# Designing a nanobody against a probable molybdenum cofactor guanylyltransferase

The target was a probable molybdenum cofactor guanylyltransferase from Virgibacillus.

Target sequence: MDTCGVILSGGKSRRMGTNKSLLKIGNQTVINRIFFELMKVTNCLSIVTHQPQLYNDLPARFVTDRYQESGPLAGIEAALYYNKADVFIITACDMPFIQYPILQYMIDNLEDYDGVVPVYQTYMHPLAAVYKKSVLEEVQKQLDKGERKVTGFFEEMNIRFIHDFHGFPRDQVERHFFNMNTPEQYEHAKTMRLV

Starting nanobody, numbered sequentially along the chain: EVQLVESGGGLVQPGGSLRLSCAASGYTFSSSVHGWYRQAPGKGREFVAAISSSGSTDYADSVKGRFTISRDNSKNTVYLQMNSLRAEDTAVYYCAAYISSDDGEAYWGQGTQVTVSS

Predicted structure:
Amino acid sequence: MDTCGVILSGGKSRRMGTNKSLLKIGNQTVINRIFFELMKVTNCLSIVTHQPQLYNDLPARFVTDRYQESGPLAGIEAALYYNKADVFIITACDMPFIQYPILQYMIDNLEDYDGVVPVYQTYMHPLAAVYKKSVLEEVQKQLDKGERKVTGFFEEMNIRFIHDFHGFPRDQVERHFFNMNTPEQYEHAKTMRLV
Amino acid sequence: EVQLVESGGGLVQPGGSLRLSCAASGYTFSSSVHGWYRQAPGKGREFVAAISSSGSTDYADSVKGRFTISRDNSKNTVYLQMNSLRAEDTAVYYCAAYISSDDGEAYWGQGTQVTVSS
């Protein structure tokens, strides 16, 4: 199966009063960290953005939402619509420390499901998940109805929820699922940047 | 036309060293991201090392401390210095380049064989 790694560059970054994707942790921006990690598990890379000029240093295919002001679900739609891969790894800049072994683990668990969504400490992470291109039509139906919830298409699709990450070092799992949406979390991220 | 040509593979004893080179042409080398990958017989291709356009590097855990990726923009060449080689490092090694393109796909070299024989 052809796999495309996707970075949703927008979304909740505005809560921090700045473009979260361009914040630096160590010597790399958030989006560069995610790009570098995705290249370890896929040879096709795409960034969903309205401002591709901000990311001229990243050799990815840039695509833009087709559904105006419709949140991250529209970003997923654009990624699946424009790219020809069979399988899509969706990531977002609020999780700067995604880990490629965990991404590969989710890909390996895709099987005949339409997607794999991790559940960690009771939280679902649909923007750090794997979806087949087969979900595109239902995503479009939900967007046409005005649905904005990322999970809005799950009822109509065969989504596998993965709860078990005990096969990985605990600190690796904690880094993967670390969420950065506030300045305080950004300060914490700067202390976590090892590896 | 984008071209990546690996060289420097060969037969080496455990504990030995090899230096792989990847000569690149047909694109703007200085702005691209490069990686080394390997594929052992009967296995999938796996990540070895990567280097960004700014020179930032990353490594698979299995090679950290033994392998060093580098780039020379004046020669349009990416290198992989492999030290303390082990039998499990035996594989075909591929150079990859991520270049700005309409489809987002990486470009691949033909590979060079590395054999570590005890």

All structures and binding effects described here were computed, and however plausible they look, none was measured.

## CDR3 and the neighbouring CDR2

With D102F, the predicted affinity of the binder for the target stayed about where it was. D102, in CDR3, made a hydrogen bond to target R61 through its backbone, and phenylalanine kept that bond. A main-chain contact can survive a drastic change of side chain, which probably explains the tolerance. The starting design remained the parent sequence.

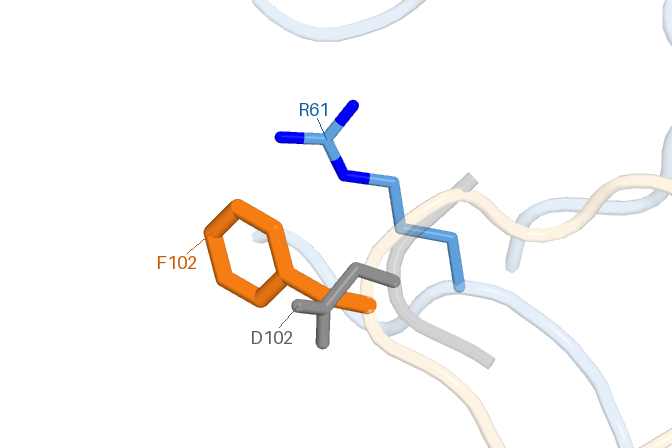
D102F beside target R61, with the old side chain in gray, the new one in orange and the target in blue. These views use one predicted model apiece and draw its polar contacts as dashes; the text follows the consensus of the predictions, so the two can differ.

The next mutant carried Y98L, and modelled binding dropped sharply. Y98, also in CDR3, had hydrogen-bonded to the backbone of target M39 and T42 while lying against M39, N43, L45 and P59. With leucine, no reliable bound arrangement emerged. Leucine is hydrophobic too, but it is shorter and lacks both ring and hydroxyl, so it probably could not span this patch. The edit was discarded.

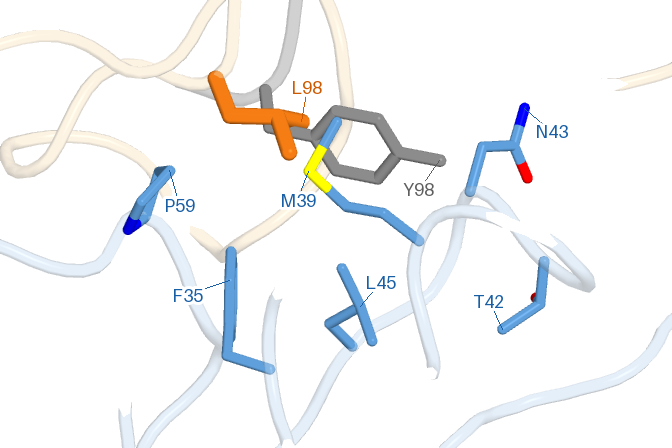
Y98L with target F35, M39, T42, N43, L45 and P59.

S56N, in the binder's CDR2, had a neutral influence on predicted binding. Serine only grazed target N27 and Q28, and asparagine did the same. Exchanging small polar groups at the rim seemed to offer nothing new, and the parent sequence stood.

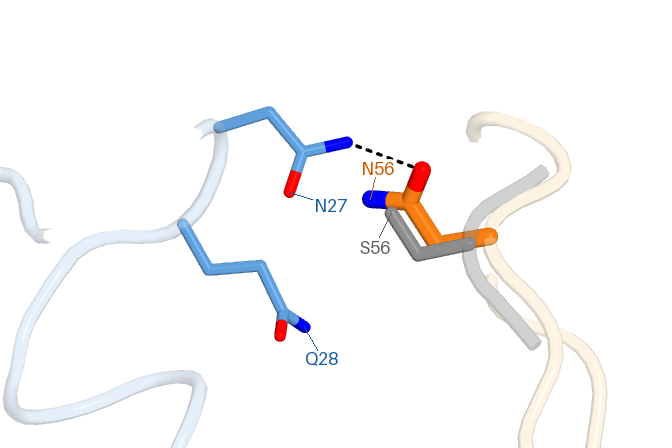
S56N near target N27 and Q28.

Once I51K/S52H/Y98N was introduced, binding was expected to fall far below that of the parent sequence. In CDR2, I51 had made no lasting contact and S52 had rested on target F36. The mutant could not be placed on the target with any certainty and was dropped. Losing the ring at binder position 98 was a likely cause, given Y98L, but the CDR2 edits may also have contributed.

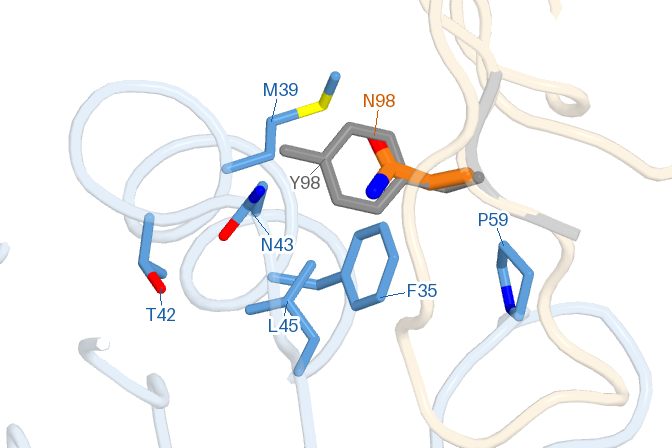
Y98N with target F35, M39, T42, N43, L45 and P59, the mutant laid onto the earlier design's pose.

## CDR3 along target residues 39 to 62

With E105S, predicted affinity rose. Both glutamate and serine at this CDR3 position only brushed target N43 and C44, so the contacts did not explain the gain. One possibility is that an unpaired charge near the interface had been costly to strip of water. This mutant became the parent sequence.

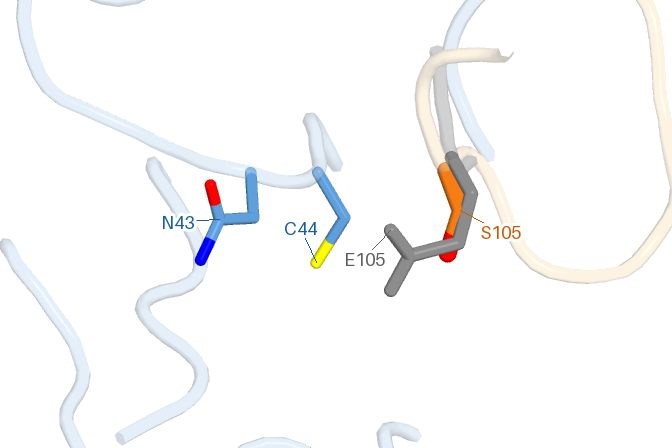
E105S beside target N43 and C44.

S100Y was tried next, and modelled binding declined. The binder's S100 had scarcely reached target P59, whereas tyrosine lay against target F62, and binder A106 picked up packing on target N43. The added contacts gave no obvious reason for a loss, and they showed that touching more of a target need not improve a design. Serine was retained.

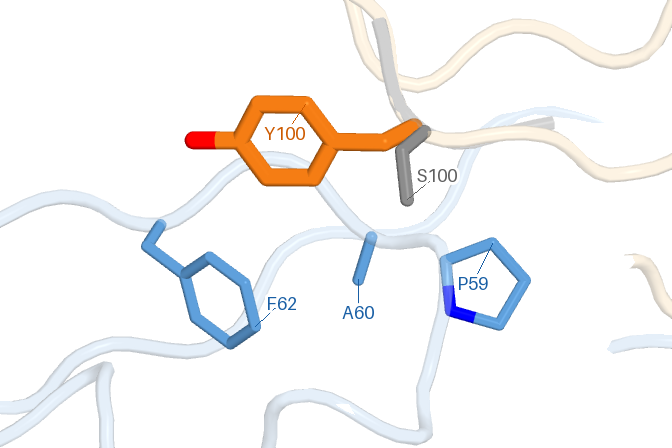
S100Y with target P59, A60 and F62.

Y98W, within the binding region, favored binding in the prediction. In the parent sequence, tyrosine sat on target M39, L45 and P59 and hydrogen-bonded to the backbone of T42. Tryptophan gave up that bond but covered the same nonpolar residues. Its broader ring system probably filled the patch better. Read alongside the leucine and asparagine mutants, this suggested that a large aromatic surface mattered more here than the hydroxyl. W98 joined S105 in the parent sequence.

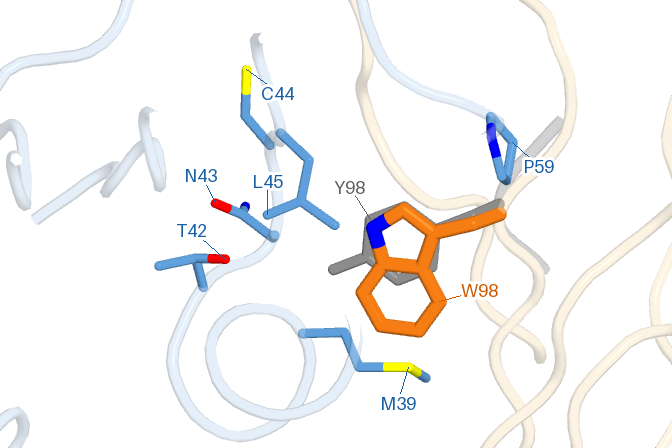
Y98W with target M39, T42, N43, C44, L45 and P59.

## The three loops around target F36 and its neighbours

Once S31R was introduced, binding was expected to stay level with the parent sequence. Neither serine nor arginine at this CDR1 position held a persistent contact with the target, so the new charge apparently had no partner. The edit was not kept.

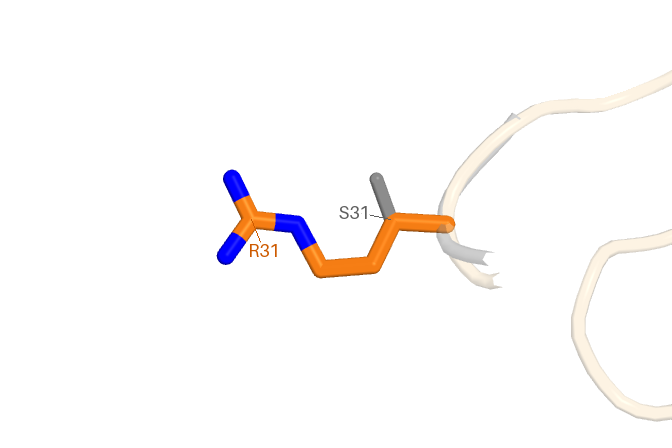
S31R, with no target residue close enough to be drawn.

With S52M/G104Y/S105L, predicted affinity fell. In CDR2, methionine extended the contact of S52 with target F36 to N32, F35 and L58. Binder A50, S56 and D58 also came against F36, while binder V33 lost it. In CDR3, L105 leaned on target C44, which serine had only skimmed.

Binder G104 had formed a backbone-to-backbone hydrogen bond with target L45; tyrosine lost this bond and rested on target A60 and R61 instead. Glycine permits backbone shapes that other residues adopt poorly, so the broken pairing may have outweighed the new packing. The three effects could not be separated, and none of the edits was carried forward.

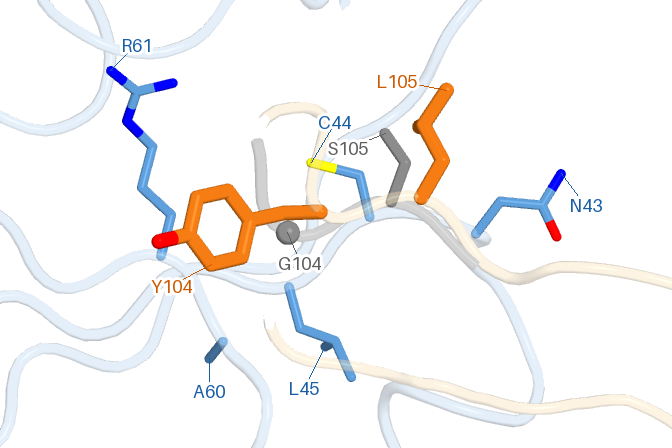
G104Y and S105L with target N43, C44, L45, A60 and R61.

The following mutant combined V33Y/S56I/D103T, and modelled binding rose. In CDR1, tyrosine met the same hydrophobic cluster as valine had, target F35, F36, M39 and P59, but with a larger, flatter side chain. In CDR2, I56 settled against target N27 and Q28, where serine had no stable contact in this parent sequence. Binder A50 and D58 gained packing on target F36. In CDR3, T103 stayed peripheral, lightly touching target C44 and R61 as aspartate had, and now N83 as well.

Fuller burial of nonpolar surface was a reasonable explanation, although no single edit could be credited. All three entered the parent sequence.

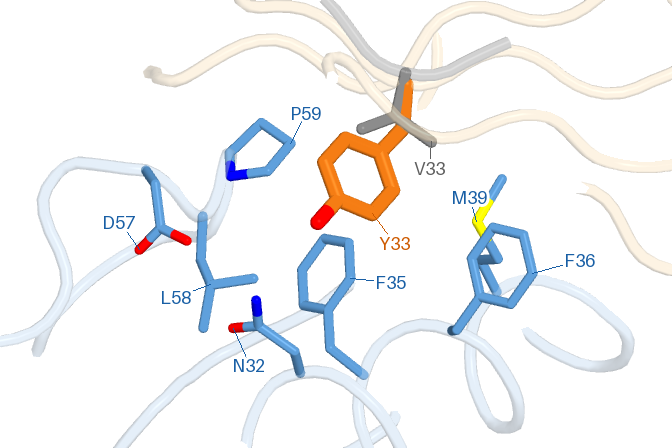
V33Y with target N32, F35, F36, M39, D57, L58 and P59.

Y33F/I99V/T103S had a neutral influence on predicted binding. F33 kept the contacts of tyrosine and added target L58. In CDR3, V99 skirted target P59 as isoleucine had, and S103 kept the faint contacts of threonine. Unless opposing effects cancelled, the hydroxyl at binder position 33 was dispensable, as would suit so hydrophobic a site. The parent sequence was unchanged.

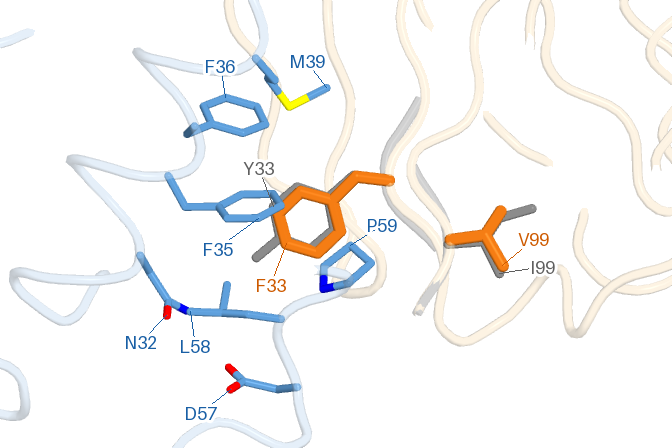
Y33F and I99V with target N32, F35, F36, M39, D57, L58 and P59.

## Backbone pairing and the interface rim

Once T57M/T103Y/A106D was introduced, binding was expected to decrease greatly relative to the parent sequence. In CDR2, M57 remained as marginal to target F36 as threonine had been. Y103 made only glancing contact with target A60 and R61, leaving C44 and N83. D106 lost the backbone-to-backbone hydrogen bond between binder A106 and target N43. The corresponding bond from binder G104 to target L45 vanished too, as did the packing of framework Y37 on target K40.

CDR3 thus appeared to have peeled away from the target's main chain. The charge at 106 or the bulk at 103 could have been responsible, but neither was tested alone. The mutant was set aside.

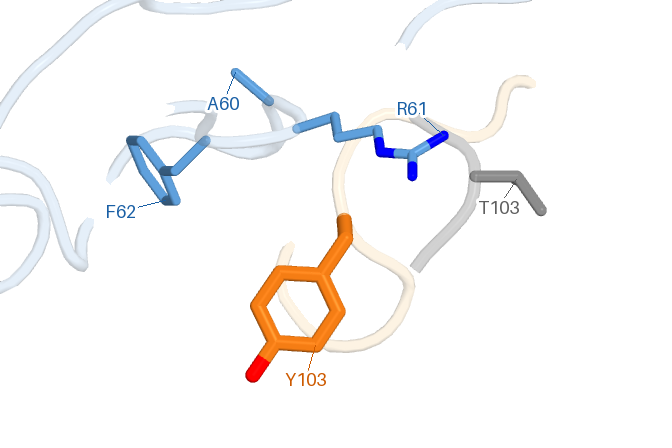
T103Y with target A60, R61 and F62, the old binder laid onto the new pose.

With S100F, predicted affinity stayed about the same. Serine had only just reached target L58 and P59, while phenylalanine lay across target N56, D57, L58 and P59. Covering this partly polar loop may have cost about as much as it returned. Tyrosine had been tested in an earlier parent sequence, so the two rings were not directly comparable, but neither helped and serine stayed.

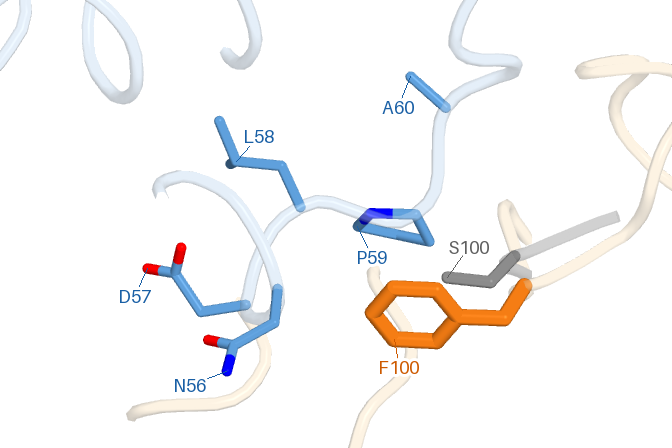
S100F with target N56, D57, L58, P59 and A60.

I99G was then tried, and modelled binding held steady. Isoleucine and glycine both made only slight contact with target P59. Although it was next to W98 in the binder, this side chain seemed to contribute little, in line with the earlier mutant containing I99V. The edit was not adopted.

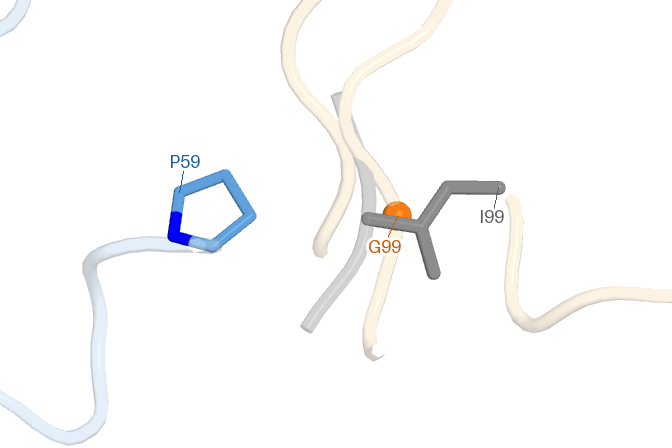
I99G near target P59.

S31R, now made in the current parent sequence, again had a neutral influence on predicted binding. Neither residue engaged the target consistently, so the intervening edits had apparently not brought this CDR1 position into play. Serine was kept.

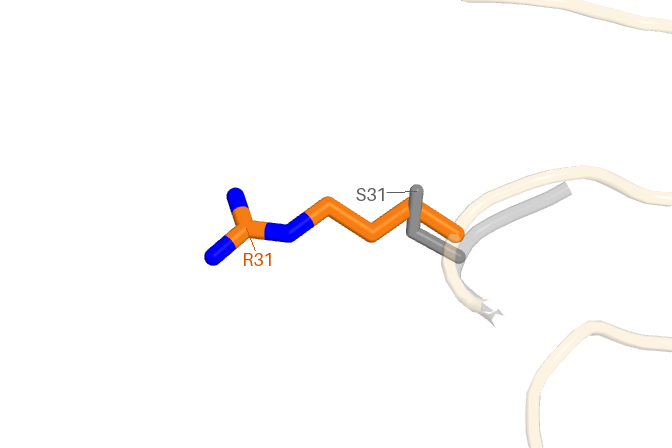
S31R, with no target residue near enough to appear.

## What this target wants from a binder

The best design carried V33Y/S56I/Y98W/D103T/E105S. It was predicted to bind far better than the starting nanobody, with a confidently modelled interface.

Its sequence was: EVQLVESGGGLVQPGGSLRLSCAASGYTFSSSYHGWYRQAPGKGREFVAAISSSGITDYADSVKGRFTISRDNSKNTVYLQMNSLRAEDTAVYYCAAWISSDTGSAYWGQGTQVTVSS

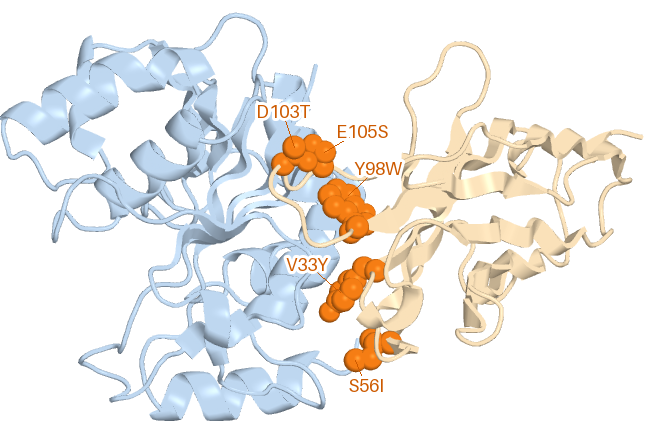
The whole final complex, with the target in pale blue, the binder in pale orange and the side chains that differ from the start as orange spheres.

The predictions favored a large aromatic residue at binder position 98, with tryptophan the best tested, over target M39, L45 and P59 and the adjoining T42 to C44. They were also consistent with a second ring, tyrosine or phenylalanine, at binder position 33 against target F35, F36, M39 and P59, and with isoleucine at binder position 56 against target N27 and Q28. The evidence for these two positions came from combined edits.

The favored designs preserved the backbone hydrogen bonds of CDR3, from binder D102, G104 and A106 to target R61, L45 and N43 respectively. Glycine at 104 and alanine at 106 were the safest choices, with small, uncharged residues at 103 and 105. Several unedited binder residues completed the interface. Y37 hydrogen-bonded to the backbone of target M39, A50 rested on F36 and M39, and F47 lay against target K40 and Y100. Binder D58 formed a salt bridge with K40, despite lying near the like-charged target E37.

The predictions argued against a smaller, nonaromatic residue at binder position 98 and against bulky or charged replacements that accompanied a loss of CDR3 backbone pairing. The edits tried at binder positions 31, 99, 100 and 102 brought no predicted gain, even where they added contacts.